A phenylalanine sat in the middle of the site, on a helix near the target's C-terminus, with leucines on one side and charged residues on the other. The target was a YkgJ family cysteine cluster protein from Candidatus Thermoplasmatota, possibly one domain of it, and the design was an 87-residue minibinder.

Target: MLKFECLFCEKCCYFEDEEEMPVVFEDEVRRLRALRDDLEFVPFGDGRYRWIIRGYCPFFDREKRRCKIHEHKPTSCRIYPLILMGDGNLAISEECEWVKEHPEVKEMEFRELLLVFEDEFRALFRRLLGFVNK

Starting binder: NALKDIIVILRQILKEINSGKNYSTLSILFAQAYEKFEEELEEEEEIDDEERELIVDAYVLFQKILLKLIKLQQKDSSRRKFIILSK

Computed backbone of the complex, before any changes:
């Protein structure tokens, strides 16, 4: 059974297109700001924010190819290569090296994707459940 | 079987949401069902094909219910829709 397994590429931590920049929630904004004071967030107005990153994420260790704050990663980073878009749609990143090696996932039905990206969907559902219940 | 019981609960929640029942009560019941589902997954040491299908069925129901709850919340907030789509 095919299951996503991170290859530790840098693509989850490099940003050019605004549509793919992380969508973060209010508690995540507070947590990130506690770690650095130079971060920029643009509100959607409903408790979600766009985290503005141009180029490499400030928390990405380019030598180790690892996030420096893995315990504090926002949901958007935990669910990569799934991308939560600003309009609420879910996309799959074509830049992820694992996705490039398994391009068939882009043609899969949702039931199959749930198994391939099970850990990522669990993280996403837990976040969305908390969001709708606050 | 606990997974089957959870699926029955989730189907009832989805049915009541579709009929316009009390949103905040259903949201609480949904959160409780999800917590029980997570507990059940942590207790499983070995998953056979039948249990895997039940787990997938539960995830599909969670996604459907989440989409409904998000739509109701967005209608009140008027900003953006959350849509979780497979292609």
């Amino acid at each position: 059974m095919l299951k996503f397994e991170c290859l530790f590429c840098e693509k989850c931590c490099y940003f050019e297109d605004e549509e793919e920049m992380p969508v973060v929630f209010e508690d995540e904004v507070r947590r990130l700001r506690a770690l650095r004071d130079d971060l920029e967030f643009v509100p959607f107005g409903d408790g979600r924010y766009r985290w503005i990153i141009r180029g490499y994420c400030p928390f990405f260790d380019r030598e180790k190819r690892r996030c420096k704050i893995h315990e504090h990663k926002p949901t958007s980073c935990r669910i990569y290569p799934l991308i939560l878009m600003g309009d609420g749609n879910l996309a799959i990143s074509e830049e992820c090296e694992w996705v490039k090696e398994h391009p068939e996932v882009k043609e899969m039905e949702f039931r199959e994707l749930l198994l391939v990206f099970e850990d990522e969907f669990r993280a996403l559902f837990r976040r969305l459940l908390g969001f709708v219940n606050k | 079987n606990a997974l089957k019981d959870i699926i029955v609960i989730l189907r009832q929640i989805l049915k009541e949401i579709n009929s316009g029942k009390n949103y905040s009560t259903l949201s609480i019941l949904f959160a409780q069902a999800y917590e029980k589902f997570e507990e059940e997954l942590e207790e499983e040491e070995e998953i056979d094909d039948e249990e895997r299908e039940l787990i997938v069925d539960a995830y599909v129901l969670f996604q459907k219910i989440l989409l409904k709850l998000i739509k109701l919340q967005q209608k009140d907030s008027s900003r953006r829709k959350f849509i979780i789509l497979s292609k």

That phenylalanine was the target's F125. Binder helices 2 and 3 covered it and the neighbouring L129, with binder acids reaching the target's R111, R122 and R126 and the C-terminal tail lying alongside. All structures and binding changes here came from computer prediction, and none was measured at the bench. Swapped residues always belong to the binder, and the residues they touch to the target.

## Variant 1: F30, E35 and I84

The first variant combined F30→L and E35→D in helix 2 with I84→V in the tail. F30 had rested on L129, E35 had no stable partner, and I84 grazed G88 and L90. The modelled interaction got stronger, making this the current lead. L30 stayed on L129, V84 brushed L90, and D35 formed a salt bridge with R126, while binder residues 27 and 28 gained backbone hydrogen bonds to N133. The shorter acid may have met the arginine better, though no swap was tested alone.

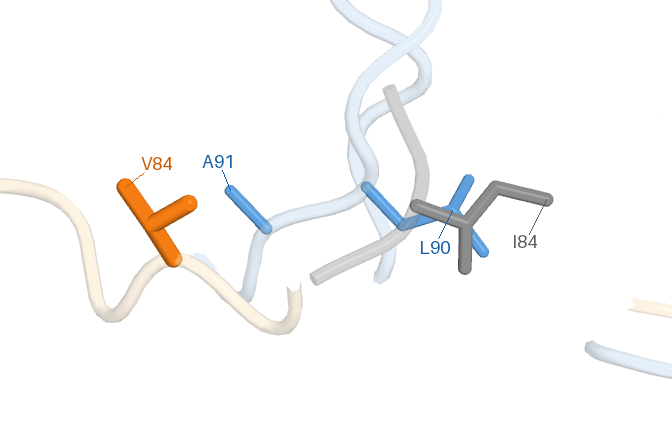
I84→V near target L90 and A91, with the old side chain gray, the new one orange and target residues blue. Dashes in these pictures mark polar contacts in a single prediction; the text goes by what most predictions agree on, which may be fewer bonds.

## Variant 2: Y59, L67 and I70

Helix 3 received Y59→H, L67→V and I70→L. Y59 had lain against L114, E118, R122 and F125 and hydrogen-bonded to E118. L67 skimmed G88, and I70 touched L128 and F131. The set was predicted to impair binding and was dropped. H59 reached only L114 and F125, V67 had no lasting contact, and L70 kept only F131. Binder E38 also lost its salt bridge to R122. Histidine was plausibly too short to span the tyrosine's site, but the other swaps may have contributed.

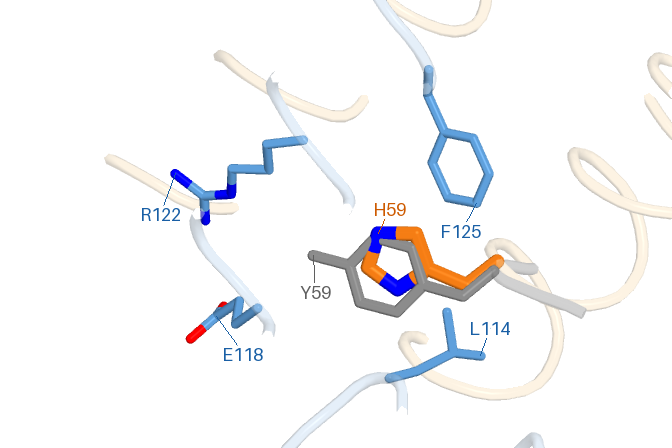
Y59→H with target L114, E118, R122 and F125.

## Variant 3: Q63, R79 and V84

Q63→A altered a helix 3 residue lying on F110 and F125. In the tail, R79→F replaced an unengaged arginine, and V84→L a valine that just reached L90. Together they were expected to help, and the variant became the current lead. In a shifted pose, A63 still touched both phenylalanines, F79 met G88, and L84 grazed I92. A methyl group may suit that aromatic surface better than a polar amide, although the tail swaps could equally account for the gain.

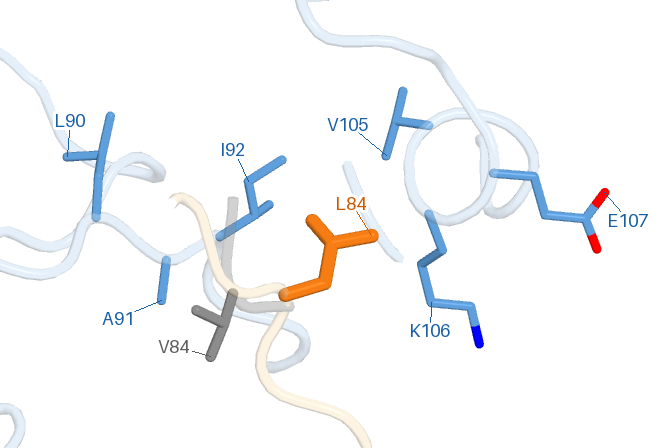
V84→L among target residues including L90, A91 and I92.

## Variant 4: L85

Tail residue L85, which touched A91 and made a backbone hydrogen bond with I92, was swapped alone, L85→F. This was predicted to be neutral, so leucine stayed. F85 lay against F110 and L113 instead, apparently trading one modest foothold for another.

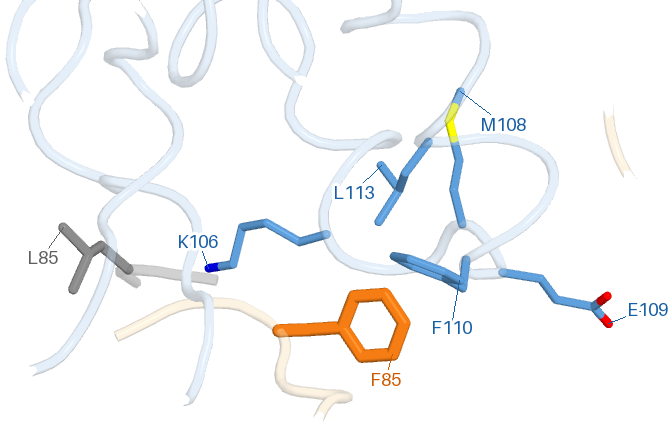
L85→F near target F110 and L113.

## Variant 5: E38, L66 and F79

Next came E38→L, L66→M and F79→T. E38 in helix 2 had formed salt bridges with R122 and R126, L66 in helix 3 nestled among F125, L128, L129 and V132, and F79 touched G88. The combination was predicted to be strongly deleterious and was discarded. No reliable pose emerged, so new contacts could not be read. Leucine cannot pair with arginines as glutamate does, and flexible methionine may have fitted the hydrophobic patch less well, but the effects could not be separated.

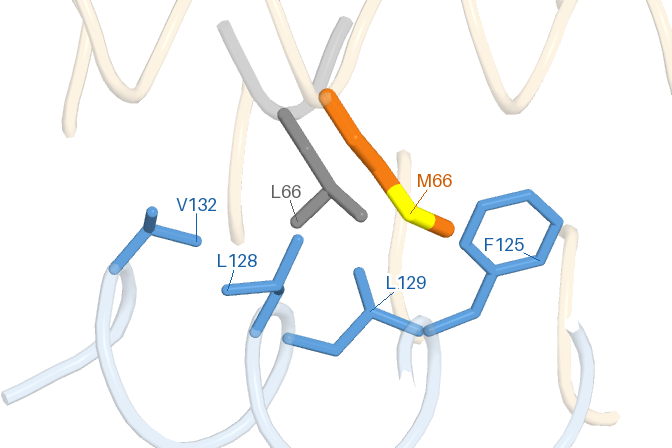
L66→M with target F125, L128, L129 and V132.

## Variant 6: E38 and L66

E38→V and L66→F again changed the acid facing R122 and R126 and the leucine in the patch between F125 and V132. The modelled interaction got much weaker, and neither swap was kept. The binder shifted, V38 found no steady partner, and F66 held F125, L128 and L129 but not V132. Binder Y23 picked up V132, while D35 lost R126 and I28 lost N133. Lost charge pairing, a crowding ring, or both could explain the drop.

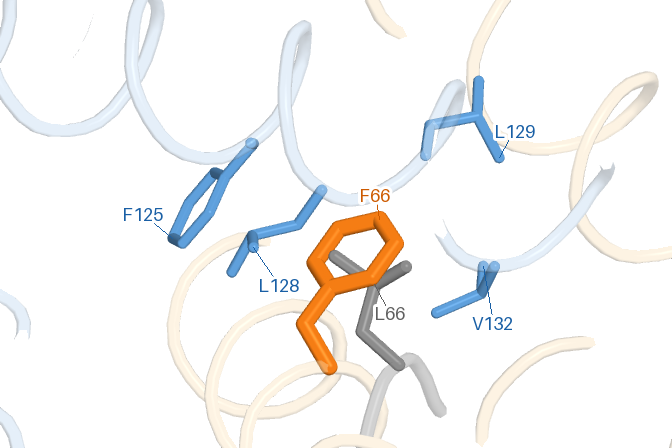
L66→F with target F125, L128, L129 and V132.

## Variant 7: F79

F79→Y added a hydroxyl to the tail ring that rested on G88. Predicted binding hardly changed, and phenylalanine remained. The pose moved and Y79 made no persistent contact, suggesting that the G88 contact was worth little.

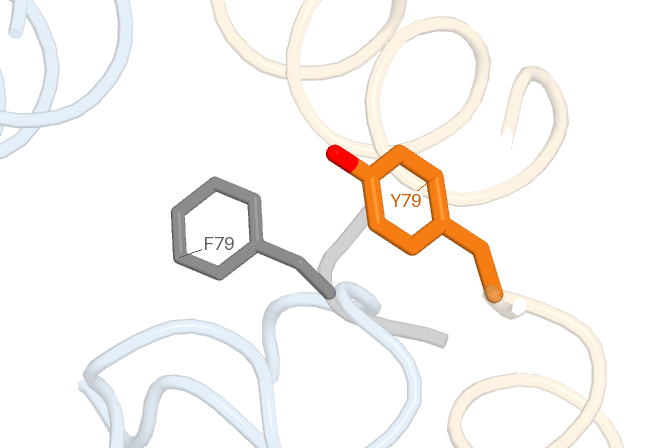
F79→Y, with no target residue close enough to be drawn.

## Variant 8: S27, V56 and L66

This variant carried S27→G in helix 2, with V56→I and L66→Y in helix 3. S27 had hydrogen-bonded to N133 through both side chain and backbone, V56 touched R111 and L115, and L66 occupied its hydrophobic patch. The swaps were expected to hurt severely and were rejected. The complex could not be placed with confidence. Glycine removes a hydroxyl and tends to loosen helices, while tyrosine brings bulk and polarity to a greasy surface. Either might have been responsible, as might the larger residue at 56.

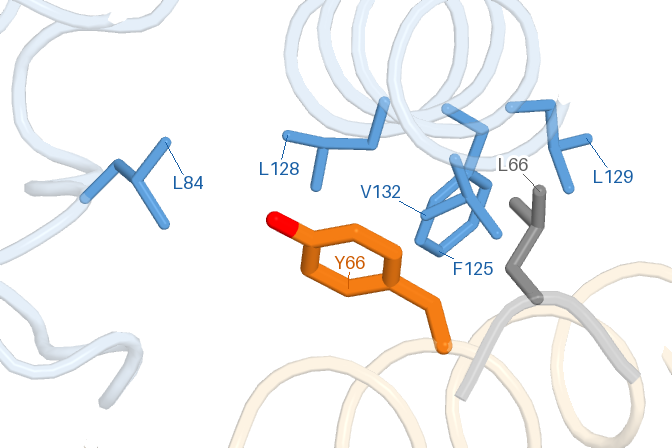
L66→Y with target L84, F125, L128, L129 and V132.

## Variant 9: F82

F82→A removed a tail ring that by now lay on F110. This single swap was predicted to improve binding and gave the new current lead. A82 had no stable contact, the pose shifted, binder K71 reached G88, and D35 lost its salt bridge to R126. These contacts did not explain the gain, though the bulky ring may have constrained how the binder settled.

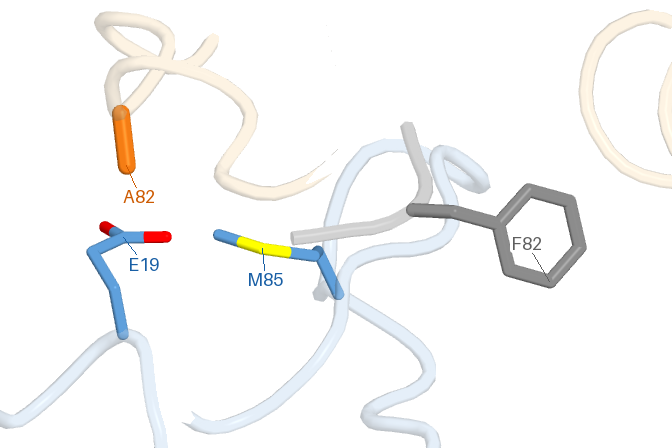
F82→A near target E19 and M85.

## Variant 10: L66

L66→D put a carboxylate in place of the leucine then touching F125, L128 and L129. The predicted effect was severely deleterious, and the current lead stood. No dependable pose was found. With nothing else changed, the loss could be assigned to position 66, probably because burying a charge against nonpolar side chains strips its water and offers no partner in return.

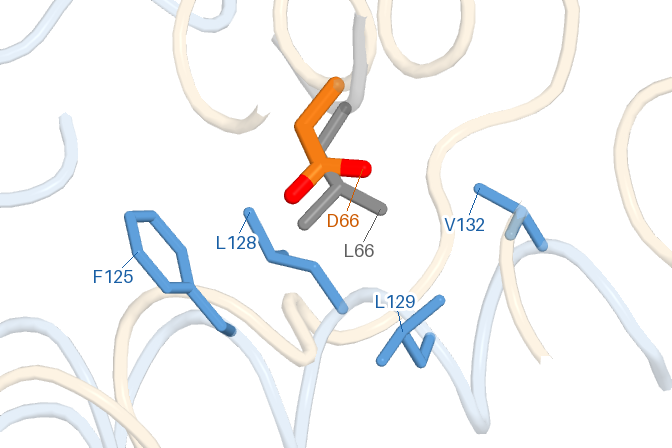
L66→D with target F125, L128, L129 and V132.

## Variant 11: A31, K75 and A82

A31→G changed a helix 2 residue in light contact with L129 and N133, while K75→N and A82→L changed loop residues with no regular partners. The modelled interaction weakened, so all were left behind. G31 kept its faint contacts, N75 stayed free, and L82 met I92 in a shifted pose that restored the D35 bridge to R126. Those added contacts could not account for a loss. Glycine may have destabilized the helix, or bulk at 82 may again have been unfavorable.

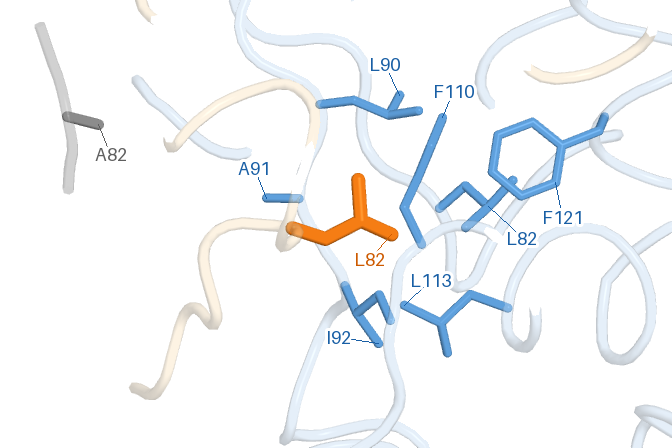
A82→L near target L90, I92 and F110.

## Variant 12: E42, F79 and S86

Here E42→Y in helix 2 accompanied F79→V and S86→W in the tail. E42 had been unengaged, F79 now rested on F44, and S86 brushed A91 and I92. The result was predicted to be neutral, and nothing was carried forward. Y42 stayed off the target, but the pose changed, bringing V79 to E19, E20 and M85, W86 to F110, and binder K81 to E94 and E95. The tail seemed able to adopt several arrangements of similar value.

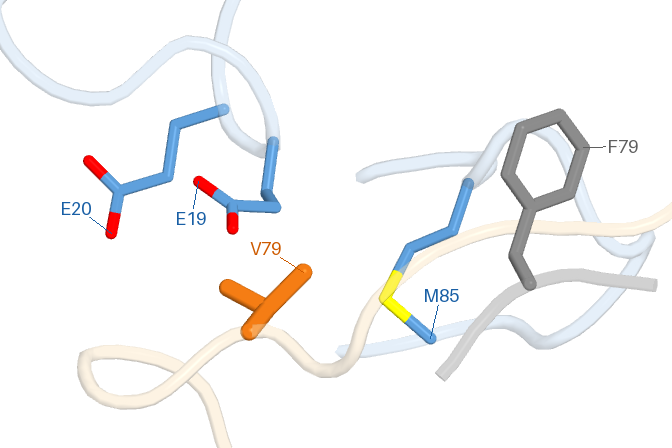
F79→V with target E19, E20 and M85.

## Variant 13: I28, F62 and A82

The swaps were I28→V in helix 2, F62→W in helix 3 and A82→P in the tail. I28 had a backbone hydrogen bond to N133, F62 touched F125, and A82 was free. They were expected neither to help nor to hurt, leaving the current lead in place. W62 kept F125, and P82 settled on L90, I92 and F110. However, V28 lost its bond to N133, as did the side chain of binder S27, and E38 lost R122. Gains and losses may have cancelled.

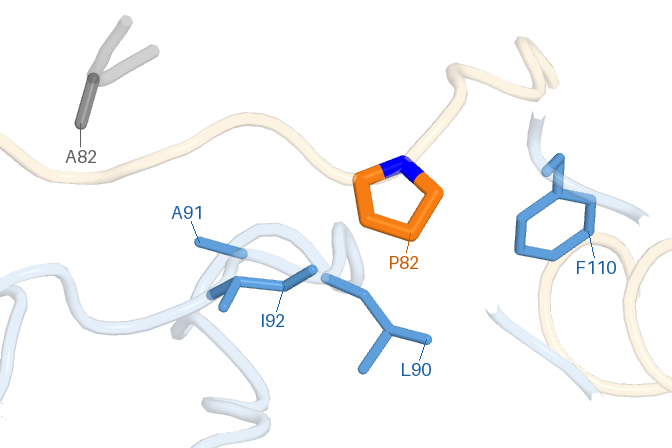
A82→P with target L90, A91, I92 and F110.

## Variant 14: Y34 and Y59

Y34→F and Y59→F each removed a hydroxyl. Y34 in helix 2 had lain on F125 and L129, and Y59 spanned L114, E118, R122 and F125, hydrogen-bonding to E118. The pair was predicted to impair binding, so both tyrosines were retained. The rings kept their neighbours and F34 added R126, but the E118 hydrogen bond vanished, and in the shifted pose binder K71 lost G88 and N89. The histidine variant had also lacked the E118 bond, which suggested that it mattered, though neither variant isolated it.

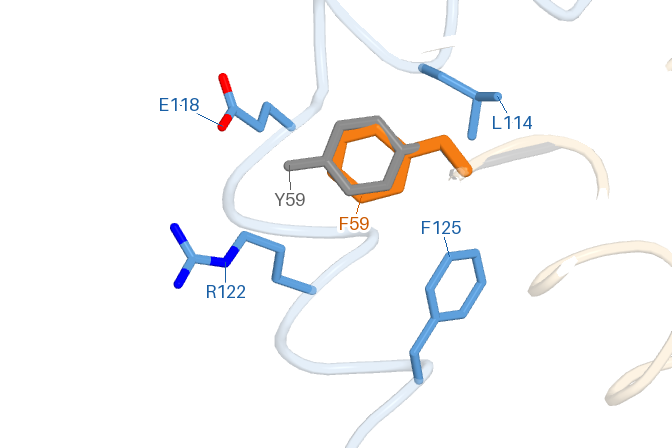
Y59→F with target L114, E118, R122 and F125.

## Variant 15: I28 and Q73

Lysines entered through I28→K and Q73→K. I28 had bonded to N133 through its backbone, and Q73 in helix 3 only skimmed D46, F131 and V132. This was predicted to be beneficial, and the variant took over as the current lead. K28 preserved the backbone bond, while K73 lay against F131 and hydrogen-bonded to the backbone of K134. Binder Y23 bonded to the V132 backbone and D35 regained R126, although V60, F62 and K71 lost some packing. Lysine's long stem and amino tip plausibly suited the target's C-terminus, but the credit belonged to the pair.

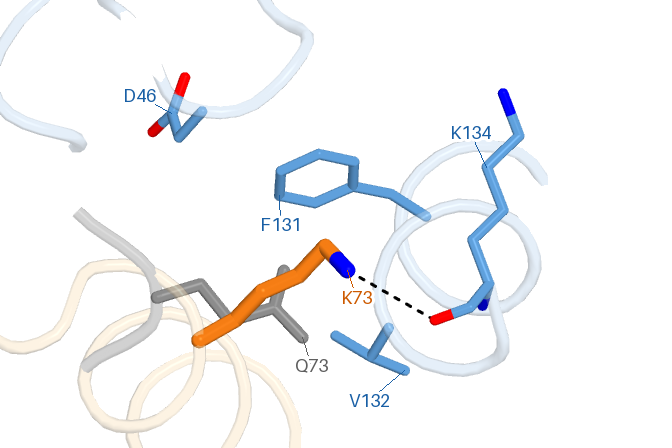
Q73→K with target D46, F131, V132 and K134.

## Variant 16: D57 and K87

D57→E lengthened a helix 3 acid paired with R111, and K87→N replaced the uncontacted terminal residue. The modelled interaction stayed about the same, and neither was adopted. E57 kept the salt bridge, N87 remained free, and binder R52 lost L115. The flexible arginine could apparently accommodate either acid.

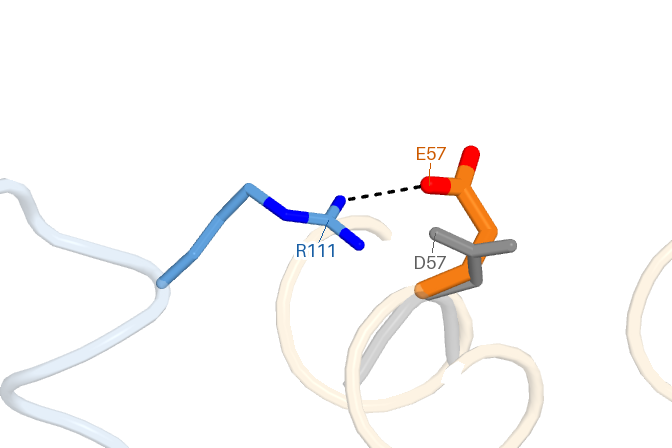
D57→E with target R111.

## The resulting design

Variant 15 was the best overall, with a confidently modelled interface and predicted binding far better than the start's. It carried I28→K, F30→L, E35→D, Q63→A, Q73→K, R79→F, F82→A and I84→L, the last by way of valine.

Final binder: NALKDIIVILRQILKEINSGKNYSTLSKLLAQAYDKFEEELEEEEEIDDEERELIVDAYVLFAKILLKLIKLKQKDSSFRKAILLSK

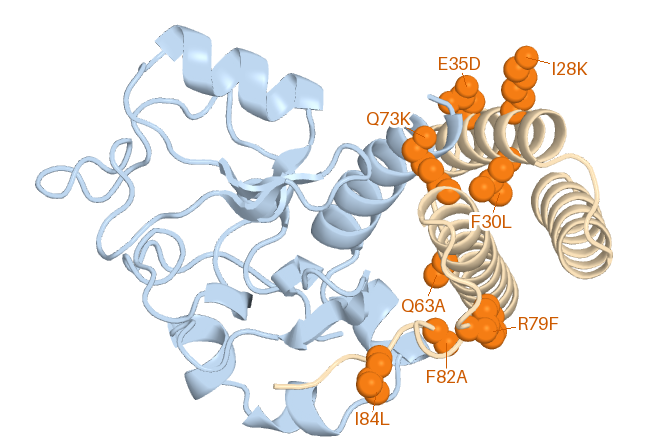
The final complex, with the target pale blue, the binder pale orange and side chains that differ from the start as orange spheres.

The predictions favored a nonpolar centre over the target's F110, F125, L128, L129 and V132, supplied by binder L30, Y34, A63, L66, L69 and I70. Leucine at 66 had the strongest support, since every variant replacing it fared far worse, although only aspartate was tested alone. At 59 they favored tyrosine, whose ring covered F125 and whose hydroxyl could reach E118.

Around that centre, the preferred designs placed acids at binder positions 35 and 38 for the target's R122 and R126, and at 53 and 57 for R111, with either acid tolerated at 57. Binder Y23, S27, K28 and K73 held the target's C-terminus through hydrogen bonds. The predictions argued against a charge at 66 and phenylalanine at 82 and, less directly, against aromatics at 66, nonpolar residues at 38 and glycines in helix 2. Extra hydrophobic contacts from the shifting tail brought no consistent predicted benefit.